# Shaping a minibinder against a Vibrionaceae DUF5680 protein

The starting design is a 72-residue helical minibinder that lays its first helix across strands and loops of its target, a DUF5680 domain-containing protein from Vibrionaceae. All structures and effects on binding here are computed, and none is measured in an experiment.

Target sequence: MIGFTSESLYAFIVKAKANAYVARAPKCLPSRLGSHDIQFQEGRFQYLDSYFGGTDFLGQETVYFDGEPVWAMNYYGRIIEPSIFDGEKAGIVVLDSLSKLYETGHFLGDSVNETELGTYHDTNSGSVESFTGYEWIKFEGKKVYELHYHGGVIKP

Starting design: NKGGIMTKEDHIAFNLRMAYMALLRQLLRMKGKSREEIREIAAVASDKLLKMNAEQLLEAVIEIREAVKANQ

The two are predicted to dock like this:
């Protein structure tokens, strides 16, 4: 029985992300007390995004293969300038920017997206096997939002 | 899965498949199966579960849970 390749894992991650948060997928029952959860599945791959919060937030995305965790990513995002930029604006910019990125078939790789509510930036290093990254929004000359993330393949 | 948005039944099936696979792996470890044997058996089981509806999945989960309890 054949497992998966890095290429198939990467492709599934992109598809899952494109069909989860940015697609406004409905939340499902929480897996942790107080979490907000989103699920996606295709074939032998399963995806779970589970996070706490709203304006500032911390969460984890996990990919499973045949029900076994094989990849995960942690993230923490926050509003830096609440007097001029709130979570609603951040959500609009992030959703627009990430949906465009996923349409190109990628979730890693540096990106920039200009919107009416500011410019989205994302930088990262590594690969699907092990990566770290940082995204932020510049609005009216200030960094108003940021998110740190890292993750990779889970080996039993 | 099409369109990206899961129905209520899709979420139930997702959760039941995940529960089954966890219980199956637990049972196989209790029986002393090797990592390789578990991977092979899990792949076959996973394929079978994808063909089941929620009622069939629930029955499968109940059955495997009883098997785990019987081996404790």
């Amino acid at each position: 029985m054949i497992g998966f390749t890095s290429e198939s894992l990467y492709a599934f991650i992109v598809k899952a992300k494109a069909n989860a948060y940015v697609a406004r997928a409905p939340k499902c029952l929480p897996s942790r007390l107080g979490s907000h959860d989103i699920q996606f599945q295709e074939g032998r791959f399963q995806y779970l995004d589970s996070y706490f919060g709203g304006t500032d937030f911390l969460g984890q995305e996990t990919v499973y293969f045949d029900g076994e965790p094989v990849w995960a990513m942690n993230y923490y995002g926050r509003i830096i300038e609440p007097s001029i930029f709130d979570g609603e604006k951040a959500g609009i910019v992030v959703l627009d920017s990430l949906s465009k990125l996923y349409e190109t078939g990628h979730f890693l790789g540096d990106s920039v997206n200009e919107t009416e509510l500011g410019t989205y930036h994302d930088t990262n290093s590594g690969s699907v096997e092990s990566f770290t990254g940082y995204e932020w929004i510049k609005f009216e000359g200030k960094k108003v939002y940021e998110l740190h993330y890292h993750g990779g393949v889970i080996k039993p | 899965n099409k369109g990206g948005i899961m129905t209520k039944e899709d979420h139930i099936a997702f959760n039941l498949r995940m529960a089954y696979m966890a219980l199956l792996r637990q049972l196989l470890r209790m029986k002393g199966k090797s990592r390789e044997e578990i991977r092979e058996i899990a792949a076959v089981a996973s394929d079978k579960l994808l063909k089941m509806n929620a009622e069939q999945l629930l029955e499968a989960v109940i059955e495997i849970r009883e098997a785990v309890k019987a081996n404790q």

Along that helix, binder H11, N15 and R17 hydrogen-bond to target Q39 or Q41, while binder F14 and M18 rest around target Q46. Further on, binder M21 and R25 meet the target's acidic stretch from D66 to E68. The binder's opening loop and second helix add flanking contacts.

## Round 1

What happens when the binder takes the replacements N15H and M21S?

Prediction: Predicted affinity falls sharply, and the starting design stays.

Binder N15 ordinarily hydrogen-bonds to target Q39, and binder M21 covers target D66 and G67. Histidine may fit that bond poorly, and serine offers much less surface. The variant cannot be placed reliably on the target, however, so neither explanation can be checked.

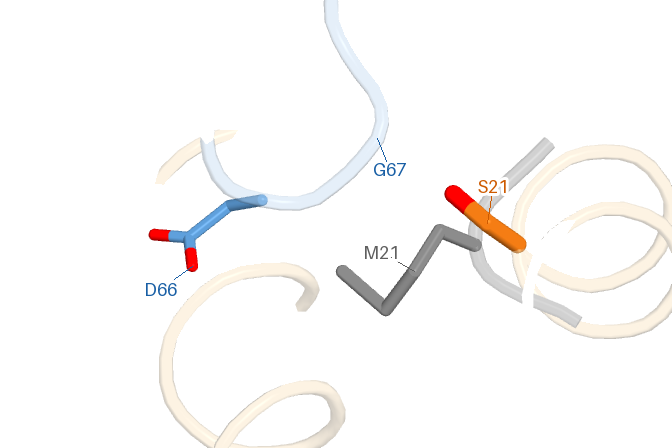
Binder M21S beside target D66 and G67, with the old side chain gray, the new one orange and target residues blue. Each close-up shows one of several predicted models, with close polar atoms joined by dashes; some don't hold up in repeat predictions, and the text doesn't count them.

## Round 2

How does the starting design fare with H11N and A13M?

Prediction: The pair is predicted to be beneficial and is carried forward.

Like histidine, binder N11 touches target C28 and hydrogen-bonds to Q39, though it no longer packs against Q39. Binder position 13 has no lasting contact before or after. Nearby, binder I5 gains target A23 and A25, and binder M6 gains target Q41. The smaller asparagine may let the opening loop settle, but its effect cannot be separated from that of A13M.

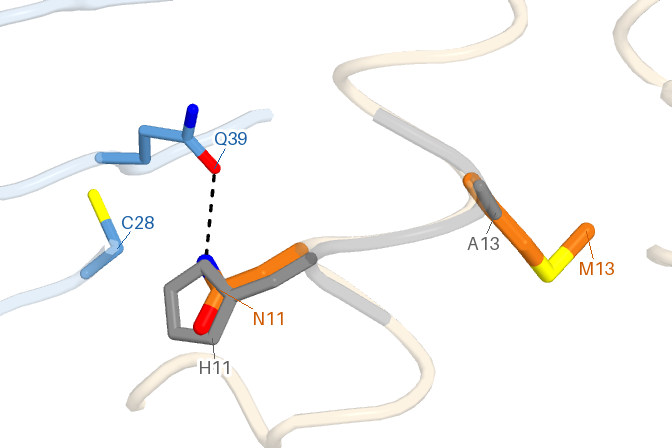
Binder H11N and A13M, with target C28 and Q39.

## Round 3

What do F14V and R25K do to the best design so far?

Prediction: The variant is expected to be a much weaker binder and is set aside.

Binder F14 normally spans target Q39, Q41, Q46 and Y47, while binder R25 bonds to the backbone of target D66 and forms a salt bridge with E68. The variant has no dependable modelled position. Valine probably covers too little, and lysine keeps the charge but lacks arginine's broad hydrogen-bonding tip.

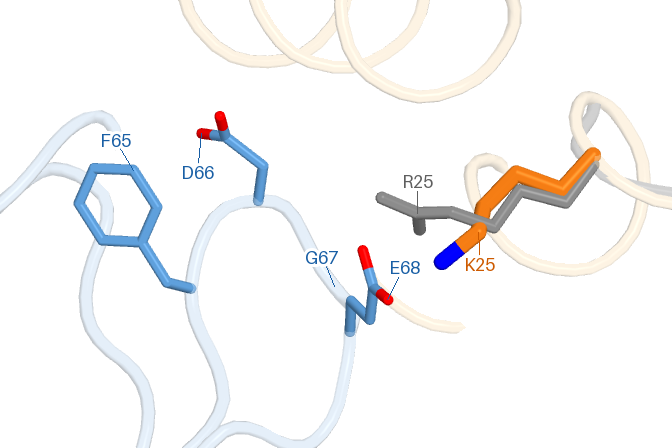
Binder R25K, overlaid on the earlier pose, with target F65, D66, G67 and E68.

## Round 4

Which way do I5E, M18F and R39S move the design?

Prediction: Predicted affinity is lower, so none is kept.

Binder E5 gives up isoleucine's contacts with target A23 and A25 and only grazes N19, perhaps because a charge suits those alanines poorly. Binder F18 keeps target Y64 but loses Q46 and G67, and binder S39 loses arginine's hold on target M1. Any of these losses could contribute.

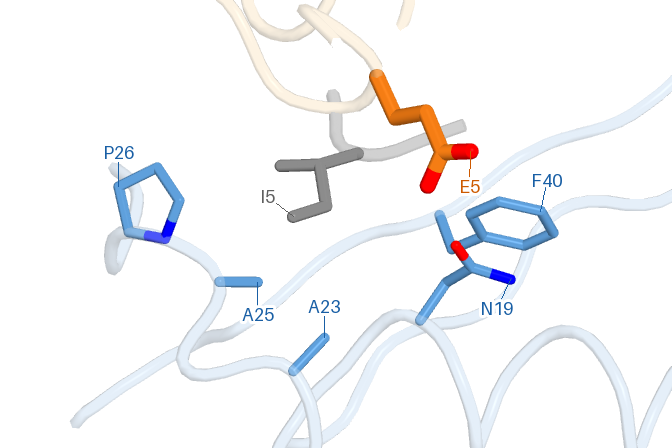
Binder I5E among target N19, A23, A25, P26 and F40.

## Round 5

What follows from combining N11S with R25Y?

Prediction: The combination is predicted to be strongly deleterious and is dropped.

Binder S11 still bonds to target Q39 but loses C28. Binder Y25 keeps the bond to the target's D66 backbone and lies against G67 and E68, yet its neutral ring cannot form arginine's salt bridge. The loop contacts gained in round 2 also disappear. Preserving hydrogen bonds alone appears insufficient.

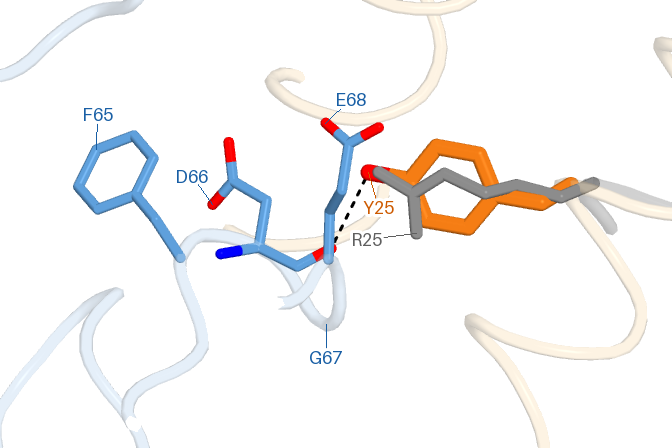
Binder R25Y beside target F65, D66, G67 and E68.

## Round 6

How do F14L, R17E and R39K work together?

Prediction: Predicted affinity is far lower, and the round 2 design stands.

Beforehand, binder F14 covers the target's glutamines, binder R17 bonds to target Q41 and the G43 backbone, and binder R39 holds target M1. No trustworthy arrangement emerges for the variant. Losing the aromatic ring or reversing the charge at binder position 17 could be responsible, and R39K cannot be excluded.

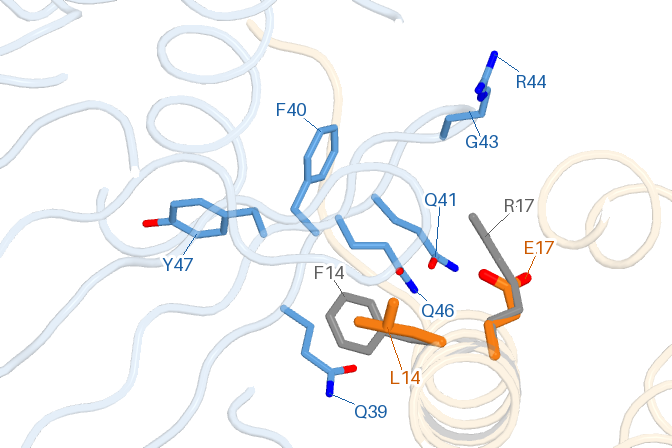
Binder F14L and R17E, overlaid on the earlier pose, near target Q39, Q41, G43, Q46 and Y47.

## Round 7

What is the effect of M21F with K31L?

Prediction: Predicted affinity rises, making this the best design so far.

Binder F21 covers target D66 and G67 as methionine does. Glycine leaves its backbone accessible, which may suit a flat ring. Binder R17 adds packing against target Q46, and binder R25 adds a bond to the target's G67 backbone. Binder position 31 makes no stable contact in either form, though leucine could help indirectly.

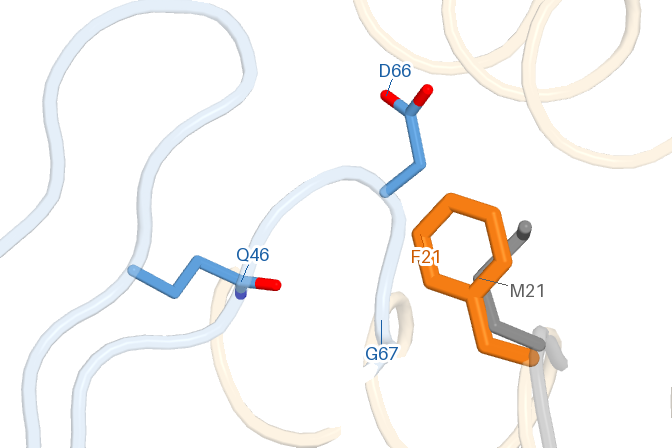
Binder M21F with target Q46, D66 and G67.

## Round 8

Where do M6F and F21D take the design?

Prediction: A much weaker binder is expected, and both replacements are discarded.

Binder M6 otherwise lies along target Q39, F40 and Q41, with binder F21 over target D66 and G67. The new contacts are too uncertain to describe. Aspartate would put a negative charge beside the target's acidic stretch, making repulsion plausible, while a rigid ring might crowd the binder's opening loop.

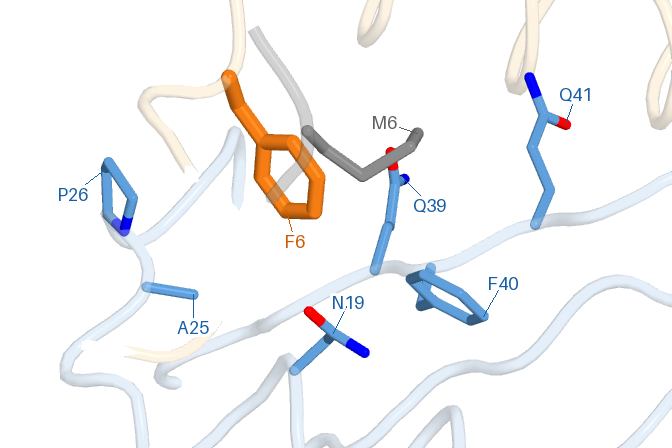
Binder M6F, overlaid on the earlier pose, near target P26, Q39, F40 and Q41.

## Round 9

What if the replacements are F14T and R25H?

Prediction: Predicted affinity falls steeply, leaving the round 7 design in place.

As in round 3, changing both positions leaves the complex unresolved. Threonine probably cannot match binder F14's spread over target Q39, Q41, Q46 and Y47. Histidine, shorter than arginine and usually neutral, may miss the backbone of target D66 and G67.

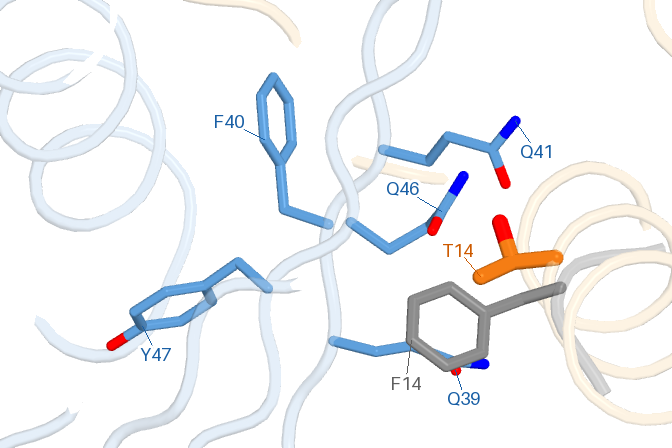
Binder F14T with target Q39, F40, Q41, Q46 and Y47.

## Round 10

How does F14L fare when paired with R17N?

Prediction: This pair is predicted to be highly deleterious and is not retained.

Binder L14 still touches the target's three glutamines and adds F40, but loses Y47 and the backbone hydrogen bond to Q46. Binder N17 merely brushes target Q41, giving up arginine's bonds to Q41 and G43 and its packing on Q46. Binder M6 loses contacts too. Both ring shape and side-chain reach may matter here.

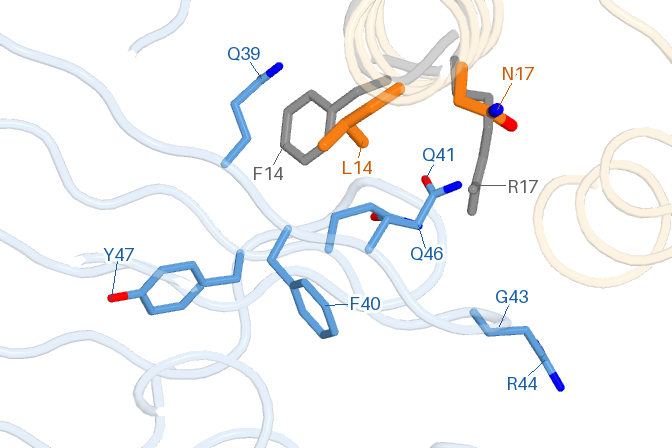
Binder F14L and R17N near target Q39, F40, Q41, G43, Q46 and Y47.

## Round 11

What comes of G4Y together with A43T?

Prediction: The variant is expected to be a weaker binder, so it is left behind.

Both original residues only skim the target. Binder Y4 now rests on target K15, N19 and F40, and binder T43 bonds to target R44. Meanwhile, binder I5 loses target A23 and A25, suggesting that the added contacts come at the cost of the loop's existing fit.

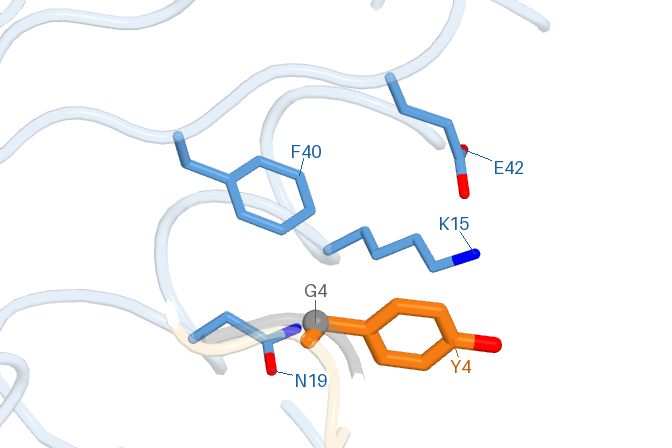
Binder G4Y with target K15, N19, F40 and E42.

## Round 12

How does the design respond to N15D and R25V?

Prediction: Its predicted affinity is much lower, and neither replacement stays.

Binder N15 normally bonds to target Q39, and binder R25 to the backbone of target D66 and G67. The variant's placement is unreliable, but valine's side chain cannot form hydrogen bonds. Both replacements also make the binder more negative, which may be unfavorable near the target's acidic residues.

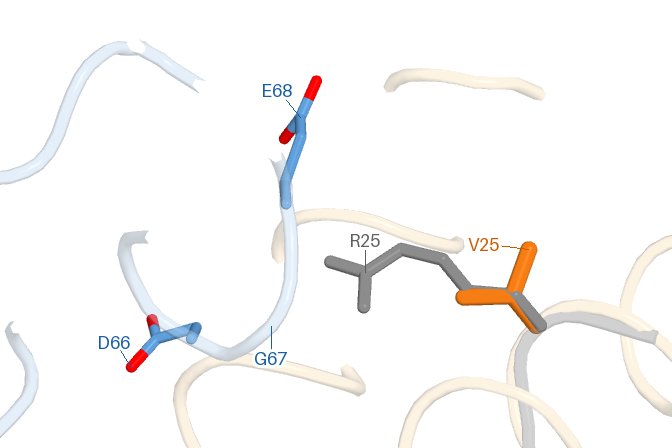
Binder R25V, overlaid on the earlier pose, with target D66, G67 and E68.

## Round 13

What changes with S34T, V44K and R65K?

Prediction: The design is expected to be a stronger binder, and all three are carried forward.

These binder positions lie in a loop, the second helix and the third helix, respectively. None touches the target consistently before or after, so their contacts do not explain the gain. An effect on the binder's own fold or charge is possible.

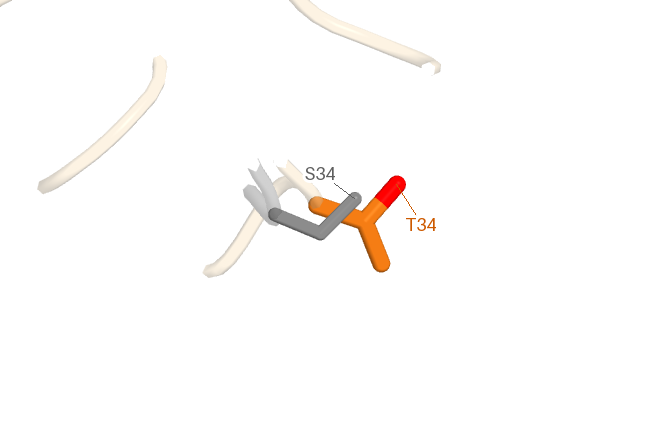
Binder S34T, with no target residue near enough to draw.

## Round 14

What do I5M and R17E bring to the best design so far?

Prediction: They are predicted to be severely deleterious and are not adopted.

Binder position 5 shifts from target A23 to A25 and P26. Binder E17 retains a bond to target Q41 but loses G43 and Q46, and binder F14 loses its backbone bond to target Q46. Glutamate may lack the length and hydrogen-bond donors to bridge this patch, although the loop shift could share the blame.

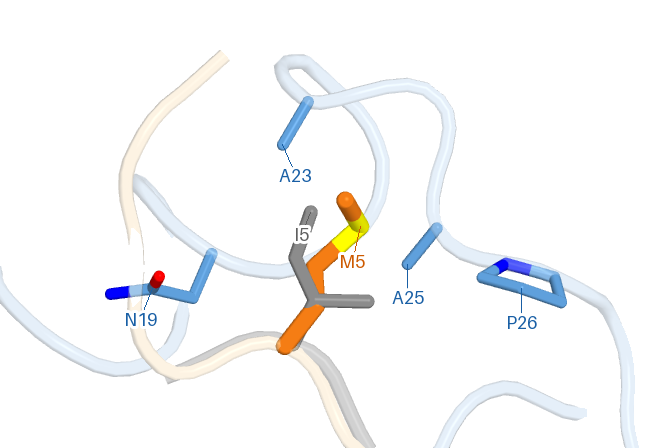
Binder I5M with target N19, A23, A25 and P26.

## Round 15

What results from N1H and R17P?

Prediction: Predicted affinity falls a long way, so the round 13 design remains.

Binder H1 loses asparagine's faint contact with target N19, and binder P17 loses all of arginine's contacts with target Q41, G43 and Q46. Proline also tends to disrupt helices, which might explain why binder M6 slips off target F40 and Q41, and binder N11 off target C28.

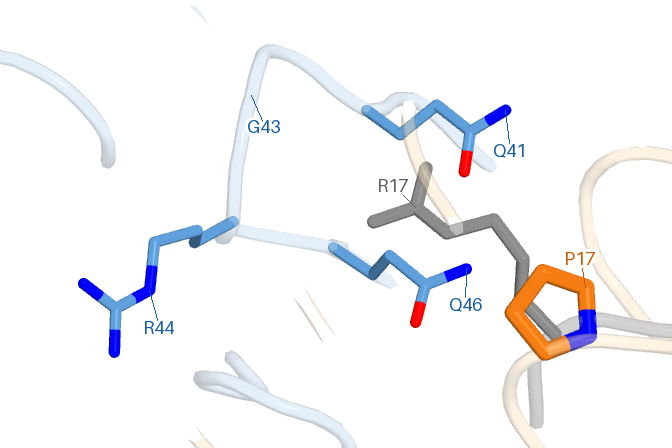
Binder R17P with target Q41, G43, R44 and Q46.

## Round 16

How do R17H and S46R affect the design?

Prediction: Predicted affinity is far lower, and the pair is set aside.

Before the change, binder R17 bridges target Q41 and G43, and binder S46, on the second helix, bonds to target D66. Afterward, no convincing complex is modelled. Histidine may be too short for the bridge, and arginine, despite complementing aspartate's charge, may be too bulky for serine's place.

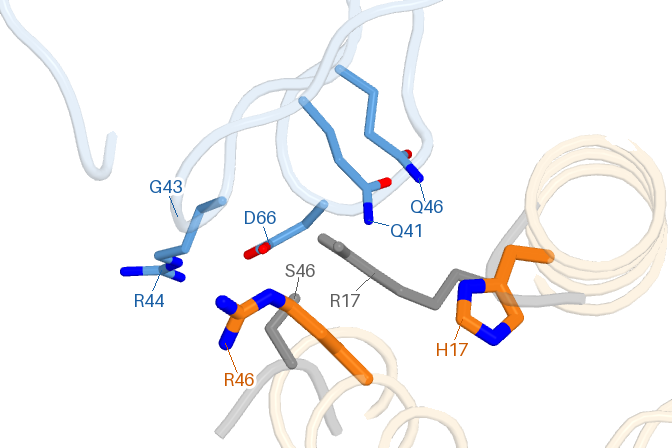
Binder S46R and R17H with target Q41, G43, R44, Q46 and D66.

## The resulting design

The best design overall comes from round 13 and carries H11N, A13M, M21F, K31L, S34T, V44K and R65K. Its predicted affinity is far higher than the starting design's, and its interface is modelled with confidence.

Final design: NKGGIMTKEDNIMFNLRMAYFALLRQLLRMLGKTREEIREIAAKASDKLLKMNAEQLLEAVIEIKEAVKANQ

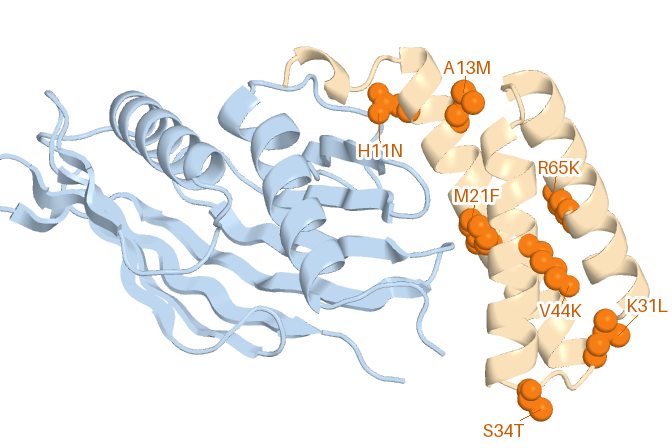
The final complex, with the target pale blue, the binder pale orange and side chains that differ from the start as orange spheres.

## What this target wants

The predictions favor a helix that combines packing and hydrogen bonding over target Q39, Q41 and Q46. On the binder, that means an aromatic F14, a long hydrogen-bond donor in R17, small amides at 11 and 15, and flexible methionines at 6 and 18. Nonpolar binder I5 rests beside them on target A23.

Against target D66 to E68, the favored binder offers a flat ring at 21, an arginine at 25 that reaches the target backbone, and a small hydroxyl at 46. Binder L50 and R35 add packing on target G43 and P156, respectively.

The predictions disfavor variants that shrink binder F14, replace R17 or R25, put acidic side chains on the contact face, or add rings at 4, 6 or 18. Every replacement here comes with others, so these preferences are inferences, best supported at binder positions 14, 17 and 25, where varied combinations all lower predicted affinity sharply.